A binder for this site on a bulb-type lectin domain-containing protein faces a mixed chemical problem. The strands present aromatic, aliphatic and amide side chains, while the adjoining loops add charges and exposed backbone groups. Covering the nonpolar surface is favorable, but each polar group that loses its water needs a new partner.

The target sequence is: MFSKLILLLTCVNFIWTFSNKLEPDSCLNRGQSIQSFNGCFQLIMQDDGNLVIYRLSKKEAIWASATDRTCSNRACMQGDGNFVVYDCQNKATWASGTNDHEGSSIYMQNDGNLVIYAWPSGRAIWASNTQTWC

The starting binder is a nanobody of 121 residues: QVQLQESGGGLVQPGSSLRLSCAASGFTFDHLVMAWVRQAPGKGPEWVSSIHPEDGDTWYATSVKGRFSISRDNPSKTLYLQMNSLRPEDSAVYYCARDDVSKGGEEYDYRGQGTQVTVSS

A model of the two together, with the target as the first chain:
Amino acid sequence: MFSKLILLLTCVNFIWTFSNKLEPDSCLNRGQSIQSFNGCFQLIMQDDGNLVIYRLSKKEAIWASATDRTCSNRACMQGDGNFVVYDCQNKATWASGTNDHEGSSIYMQNDGNLVIYAWPSGRAIWASNTQTWC
Amino acid sequence: QVQLQESGGGLVQPGSSLRLSCAASGFTFDHLVMAWVRQAPGKGPEWVSSIHPEDGDTWYATSVKGRFSISRDNPSKTLYLQMNSLRPEDSAVYYCARDDVSKGGEEYDYRGQGTQVTVSS
Repeated sequence: MFSKLILLLTCVNFIWTFSNKLEPDSCLNRGQSIQSFNGCFQLIMQDDGNLVIYRLSKKEAIWASATDRTCSNRACMQGDGNFVVYDCQNKATWASGTNDHEGSSIYMQNDGNLVIYAWPSGRAIWASNTQTWC
Repeated sequence: QVQLQESGGGLVQPGSSLRLSCAASGFTFDHLVMAWVRQAPGKGPEWVSSIHPEDGDTWYATSVKGRFSISRDNPSKTLYLQMNSLRPEDSAVYYCARDDVSKGGEEYDYRGQGTQVTVSS
């Protein structure tokens, strides 16, 4: 009974894998994604090595890192504030260039924009500039 | 024409509460982080608090955390700051600000007249 209660709380926490953001030191591995809360936009680390924002209603790519045809396998919101795609040899294949912003998070927003916000102020320091309709 | 109009300030005693409001127009309020910035006489602007356009994620300066609460109402394009347990060092002009990502995120964009908060015994 008590172990099931702990598992249920843990399972509820696993339901949080549907999230709109990456916290510092979190990564999207191949096949993983974050999604806007309105369900319209998805940032996904694809198996082909590309990091892509989709407008899901039209199955349309609206932004990409252009790292397809590489062995890129993860996109990491680093603790230093840089958002970086790494390959299988741990080489950066794409980066937002936002290092020196410790504690930043990246959000997949309801307006289709992907935005990095700096800690502690919440100031926007990078954006994909892909605002569009759902 | 971006417009930000602050209200709700006043002269109060230490330990009092005030609620500030900011009416916004002329931009897509629902897409931007909004913030409060304050400026005391003879000092530079000080960031107070910010709020994400979605889900209410918030940031606070350490000097106000636990005493102030930022909120927003996107349908009415209104930003709020609930200030509790006010101290004399909170005395300042409070400005509503937007985080305009088109400016590269370097500074908050504030342009209202502000609202004066004065905390004195």

Residues are numbered sequentially along each chain, without an antibody numbering scheme. All structures and binding effects here are computed, and would need experiments to confirm them.

At the start, the binder's CDR2 loop lies against target Tyr107, Gln109 and Tyr117, while CDR3 follows the target loop from Ser121 to Ala124. CDR1 and framework Trp47 add further contacts. Each round makes one mutation in the running best, and only a predicted improvement is carried forward.

Round 1 changes binder Asp99 to Glu in CDR3. The aspartate rests against target Arg123 and Ala124 and hydrogen-bonds to the Ala124 backbone. The variant is predicted to bind the target worse. Glutamate only grazes target Tyr117 and Ala124, and a salt bridge gained between binder Asp55 and target Lys21 does not compensate. The extra methylene probably carries the carboxylate past its backbone partner.

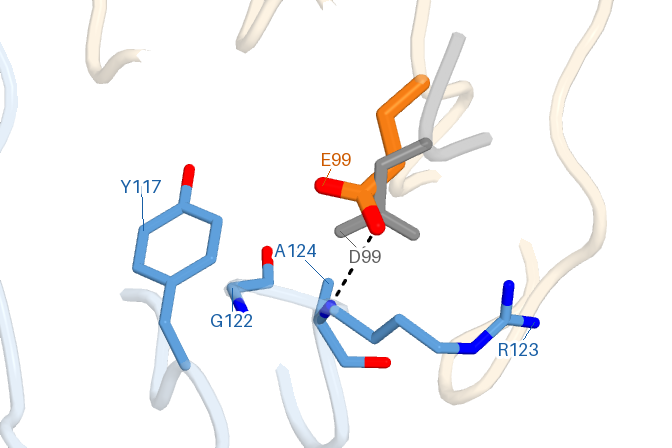
Asp99 to Glu near target Arg123 and Ala124, with the old side chain gray, the new one orange and target residues blue. Each close-up shows one of several predicted models, with close polar atoms joined by dashes; the description keeps to bonds found in a majority of the models.

Round 2 changes binder Tyr108 to Ala, removing a CDR3 side chain that contacts target Ser121 and Arg123 and hydrogen-bonds to the Ser121 backbone. Against the running best, the mutation is predicted to leave binding about unchanged. Alanine makes no lasting contact, and binder Glu106 loses its backbone hydrogen bond to target Arg123, while binder Asp55 gains a salt bridge to target Lys21. The tyrosine stays, but its contacts seem to contribute little on balance.

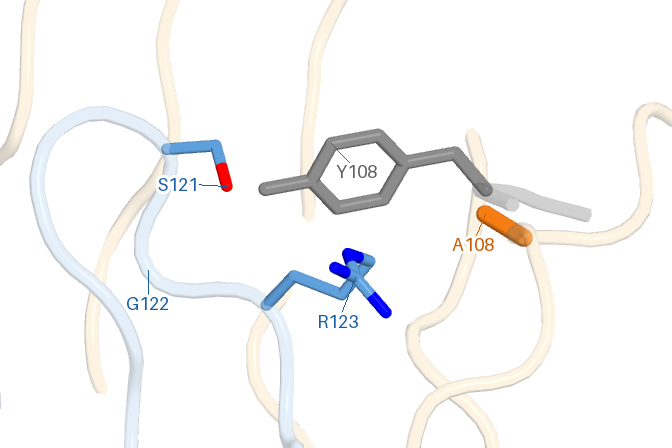
Tyr108 to Ala beside target Ser121, Gly122 and Arg123.

Round 3 changes binder Glu54 to Ser in CDR2. The glutamate lies along target Gln109 and Asn110, with a hydrogen bond to the Asn110 backbone. Built from the running best, the variant is computed to be much the weaker binder. It cannot be placed reliably on the target, so its contacts are unknown. A short, neutral hydroxyl is probably a poor substitute for the carboxylate.

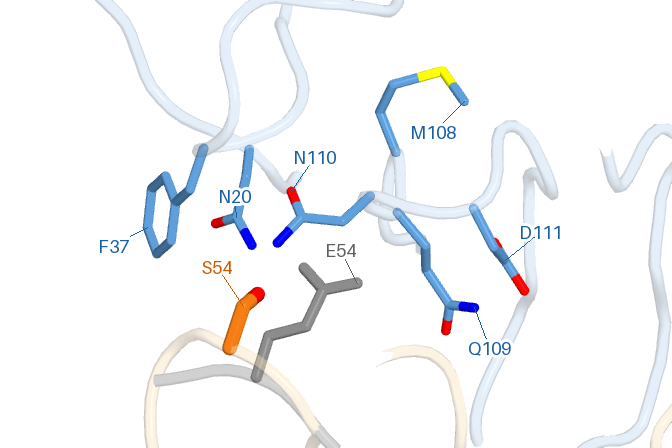
Glu54 to Ser near target Gln109, Asn110 and Asp111.

Round 4 changes binder Gly105 to Leu in CDR3, where the glycine backbone hydrogen-bonds to target Arg123. The variant is expected to bind about equally well, so glycine remains. Leucine keeps that bond and reaches target Ala124 and Ile125, while binder Val101 gains contact with target Ala127. These added contacts bring no clear predicted benefit, for reasons the structure does not reveal.

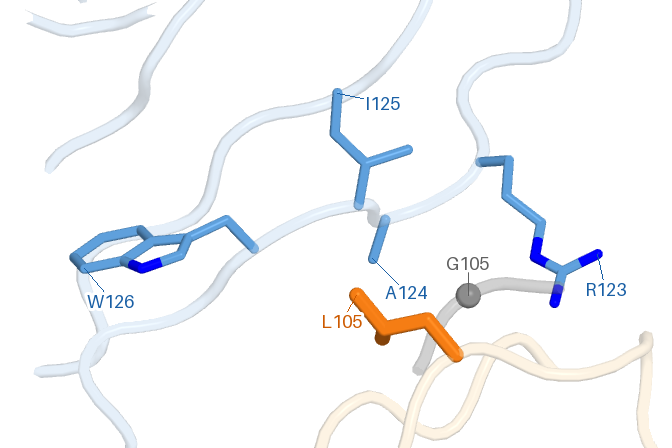
Gly105 to Leu alongside target Arg123 through Trp126.

Round 5 changes binder Asp57 to Glu. This CDR2 aspartate forms a salt bridge with target Lys21 and a hydrogen bond with target Tyr107. The mutation is predicted to give a poorer binder than the running best, and no dependable bound structure emerges. Since the charge is conserved, the likely cause is geometry: a longer side chain may be unable to meet both partners at once.

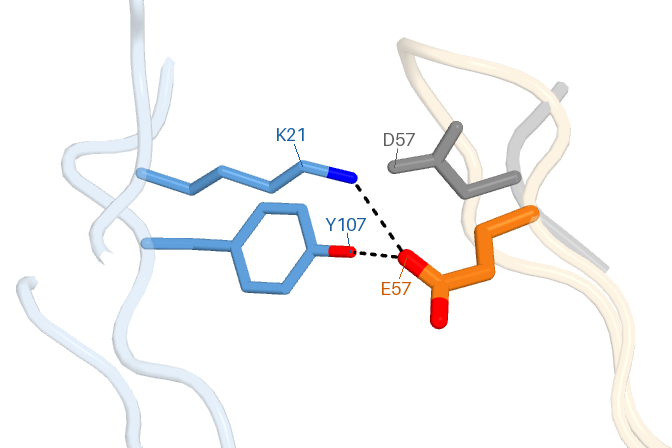
Asp57 to Glu with target Lys21 and Tyr107.

Round 6 changes binder Glu54 to Asp, shortening the side chain that touches target Gln109 and bonds to the target's Asn110 backbone. The variant is modelled as the stronger binder and becomes the running best. Aspartate hydrogen-bonds to both the backbone and the side chain of Asn110, and binder Trp59 gains contact with target Tyr107. Taken with the serine result, this suggests that the position favors a carboxylate, and that the shorter one fits Asn110 better.

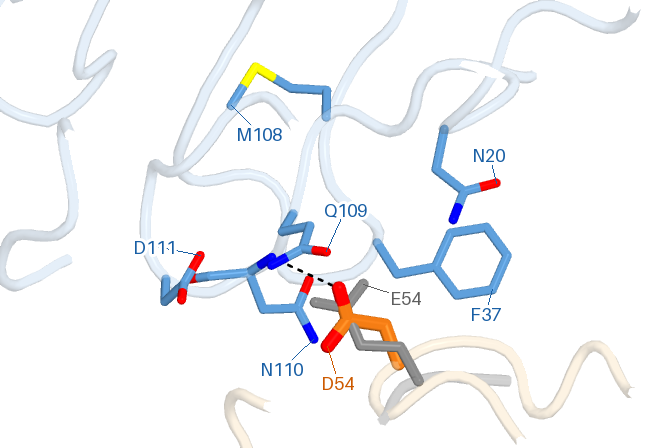
Glu54 to Asp near target Gln109, Asn110 and Asp111.

Round 7 changes binder Trp59 to Asn. The CDR2 indole spans target Tyr107, Tyr117 and the loop from Pro120 to Gly122. The variant is predicted to bind far worse, and its position on the target is uncertain. A small polar amide presumably cannot cover this broad surface of rings and backbone.

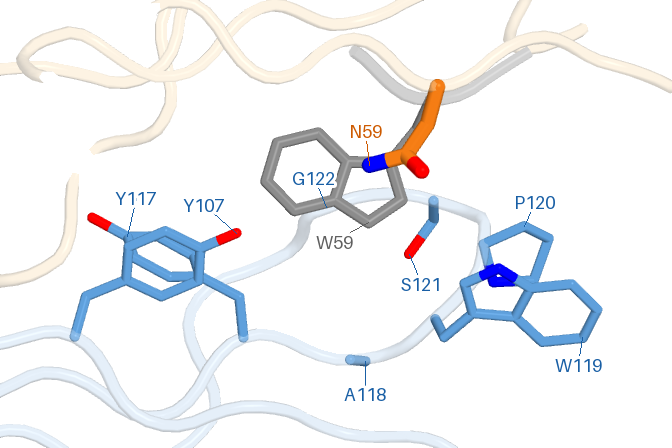
Trp59 to Asn among target Tyr107, Tyr117 and Pro120 through Gly122.

Round 8 changes binder Trp59 to Met, replacing the same indole against the target's tyrosines and Pro120 with a flexible, nonpolar chain. Against the running best, this is predicted to leave a much poorer binder, again without a trustworthy bound structure. Hydrophobicity alone appears insufficient, perhaps because methionine lacks a rigid, flat face.

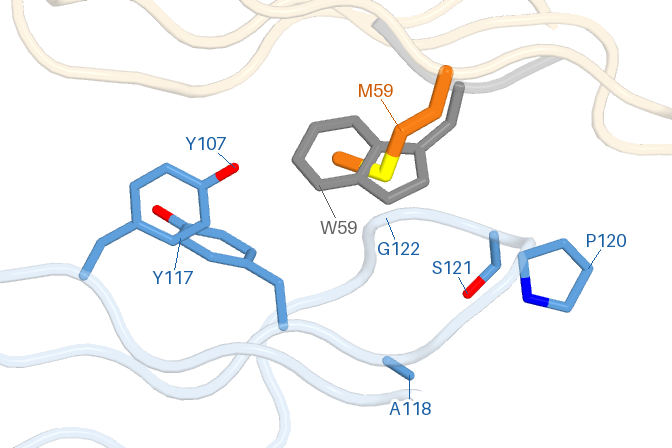
Trp59 to Met near target Tyr107, Tyr117 and Pro120.

Round 9 changes binder Trp59 to Tyr, offering that patch of the target a different aromatic ring. The variant is computed to be by far the weaker binder, and its placement is unresolved. With polar, aliphatic and aromatic replacements all disfavored, the likely requirement is the size and shape of the fused indole itself.

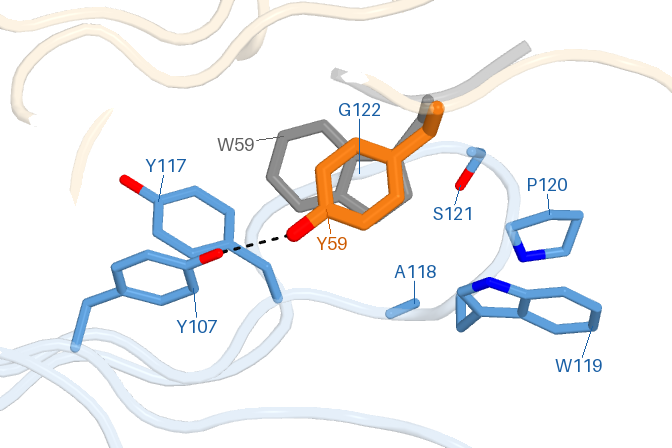
Trp59 to Tyr beside target Tyr107 and Tyr117 through Gly122.

Round 10 changes binder His52 to Asn in CDR2. The histidine sits against target Tyr107, Gln109 and Tyr117 and hydrogen-bonds to Gln109. The variant is expected to bind far worse, and yields no reliable complex. Asparagine can often mimic histidine's hydrogen bonding, so the loss may reflect the missing ring against the tyrosines, or too short a reach to Gln109.

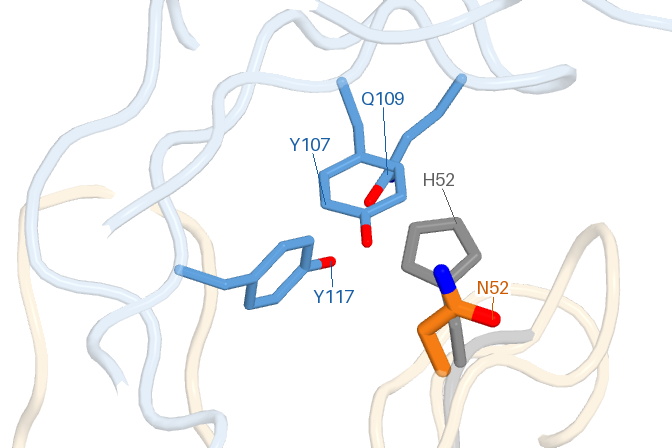
His52 to Asn with target Tyr107, Gln109 and Tyr117.

Round 11 changes binder Gly105 to Ile. In the running best, which now carries Asp54, this glycine only brushes target Arg123 and Ala124. The mutation is predicted to leave binding about the same and is set aside. Isoleucine makes just a glancing contact with Arg123, so it probably buries little new surface.

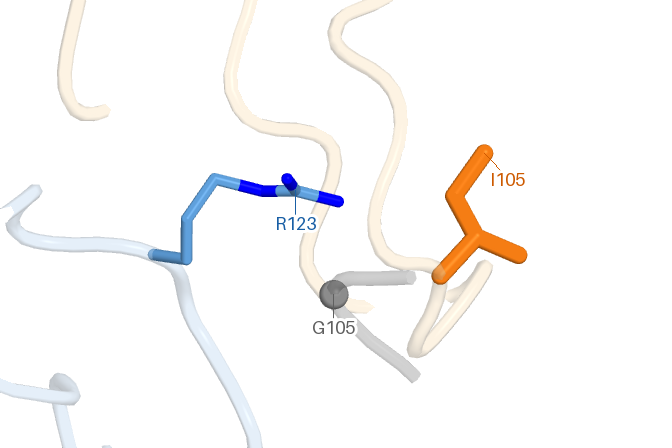
Gly105 to Ile near target Arg123, with the old binder superimposed on the new pose.

Round 12 changes binder Gly105 to Met, at the same loose contact with target Arg123 and Ala124. The variant is modelled as neither clearly stronger nor weaker, and glycine stays. Methionine skims target Arg123, Ala124 and Ile125, while binder Trp59 loses contact with target Tyr107. In these designs, position 105 seems to have room for a large side chain but little use for one.

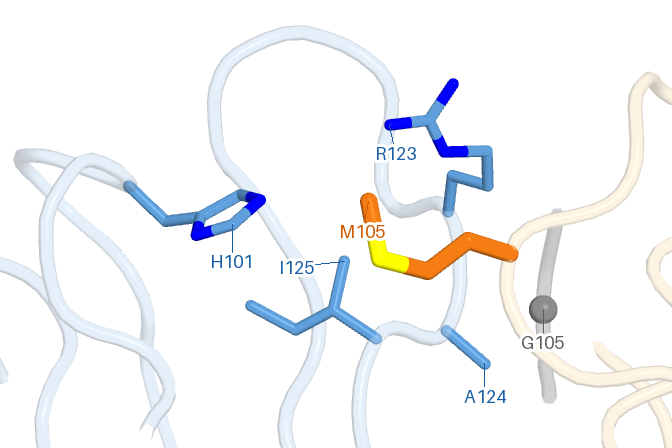
Gly105 to Met near target Arg123, Ala124 and Ile125.

Round 13 changes binder Asp55 to Ser in CDR2. The aspartate hydrogen-bonds to target Asn20 and leans on target Phe37. The variant is predicted to bind about equally well and is not carried forward. Serine lightly touches target Asn20, Phe37 and Tyr107, and binder Trp59 loses its contact with that tyrosine. The negative charge here appears dispensable.

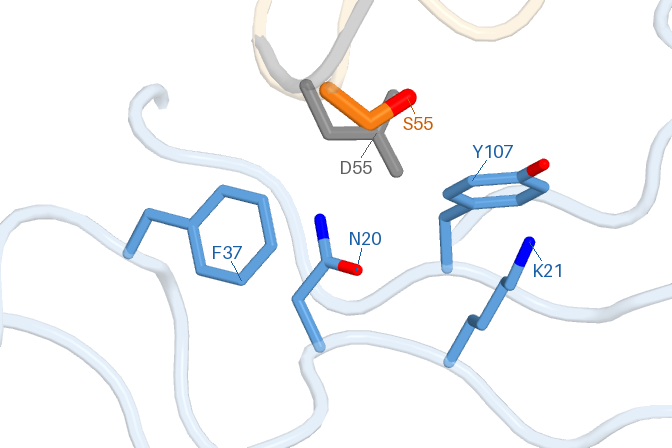
Asp55 to Ser among target Asn20, Lys21, Phe37 and Tyr107.

Round 14 changes binder Asp55 to Leu, putting a hydrocarbon where the carboxylate meets target Asn20 and Phe37. Against the running best, the mutation is predicted to leave a poorer binder. Leucine finds no stable contact, even with Phe37. Since serine is tolerated, the position probably suits a small polar group that can hydrogen-bond to the target or to water.

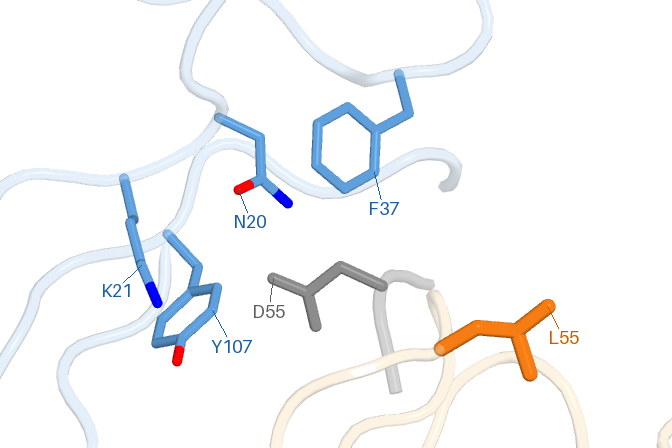
Asp55 to Leu among target Asn20, Lys21, Phe37 and Tyr107.

Round 15 changes binder Gly104 to Leu in CDR3, where glycine makes only faint contact with target Ala124 and Ile125. The variant is computed to be the stronger binder and becomes the running best, retaining Asp54. Leucine settles against target Ala124, Ile125 and Trp126. The gain probably comes from burying nonpolar surface that glycine leaves uncovered.

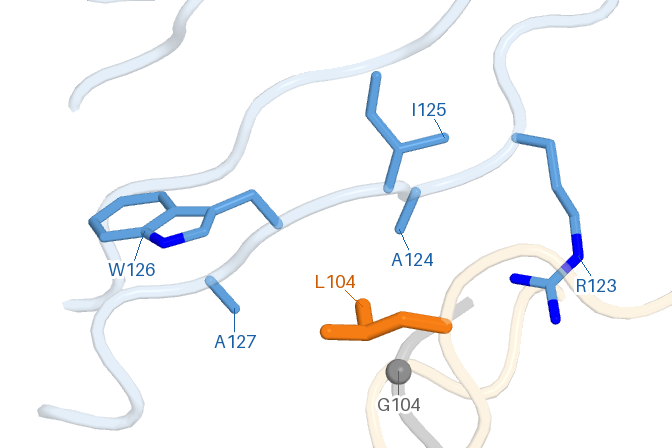
Gly104 to Leu alongside target Arg123 through Ala127.

Round 16 changes binder Gly105 to Ile, this time next to Leu104. In this setting, the glycine backbone hydrogen-bonds to the backbone of target Ala124. The variant is predicted to bind worse. That bond disappears, and the isoleucine backbone bonds to target Arg123 instead. The same mutation is neutral in round 11, so its effect depends on its neighbor. Leu104 may favor a close approach of the backbones that a beta-branched residue disturbs.

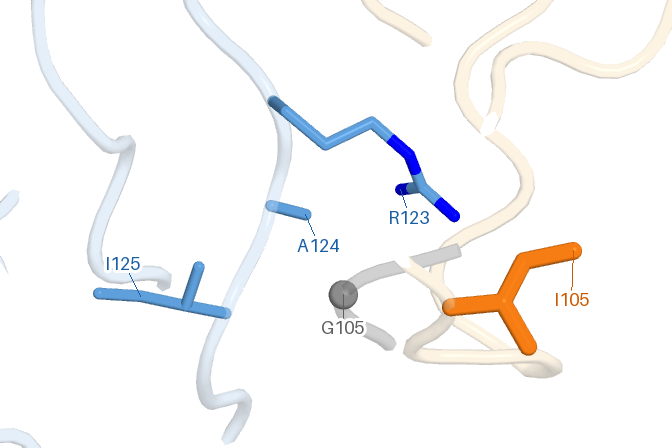
Gly105 to Ile beside target Arg123, Ala124 and Ile125.

Round 17 changes binder Val101 to Pro in CDR3. The valine has only marginal contact with target Asn113, Ala124 and Gln131. Against the running best, the mutation is predicted to give a better binder, and it is kept. Proline rests on target Val115, although binder Asp99 loses its packing against target Ala124 and binder Tyr108 loses its hydrogen bond to target Ser121. The new nonpolar contact, perhaps helped by a stiffer loop, seems to outweigh these losses.

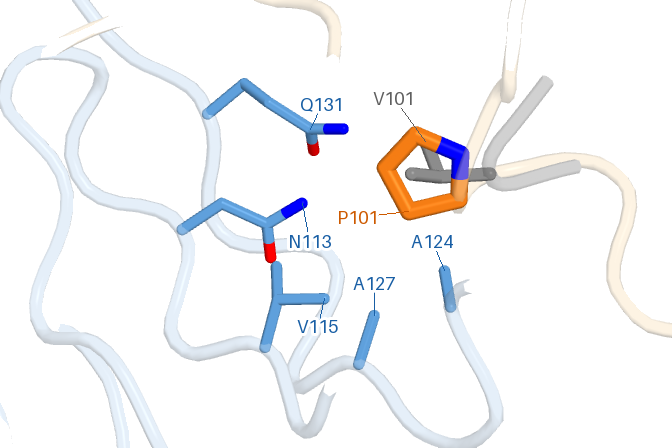
Val101 to Pro near target Asn113, Val115, Ala124 and Gln131.

The best design overall combines Glu54 to Asp, Gly104 to Leu and Val101 to Pro. It is predicted to bind far better than the start, and its interface is modelled with confidence.

Its sequence is: QVQLQESGGGLVQPGSSLRLSCAASGFTFDHLVMAWVRQAPGKGPEWVSSIHPDDGDTWYATSVKGRFSISRDNPSKTLYLQMNSLRPEDSAVYYCARDDPSKLGEEYDYRGQGTQVTVSS

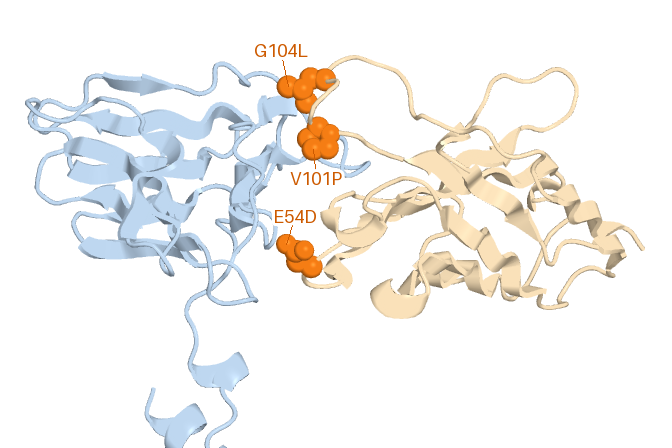
The whole final complex, with the target pale blue, the binder pale orange and the side chains that differ from the start as orange spheres.

For this target, the predictions favor an interface anchored by CDR2. Binder Trp59 supplies a broad aromatic face over target Tyr107, Tyr117 and the Pro120 loop, while binder His52 combines ring packing with a hydrogen bond to target Gln109. Short carboxylates suit binder positions 54, 57 and 99, which respectively face target Asn110, Lys21 with Tyr107, and Arg123 with the Ala124 backbone. Aspartate is favored over glutamate at all three.

In CDR3, the predictions favor leucine at 104 against target Ala124 through Trp126, and proline at 101 against target Val115. Binder Tyr108 and Asp55 appear less demanding, tolerating alanine and serine respectively where tested. The changes to avoid in the binder, by these predictions, are shrinking Trp59 or His52, lengthening the three key aspartates, removing the carboxylate at 54, placing a bulky hydrophobic residue at 55, and replacing Gly105 with isoleucine once Leu104 is present.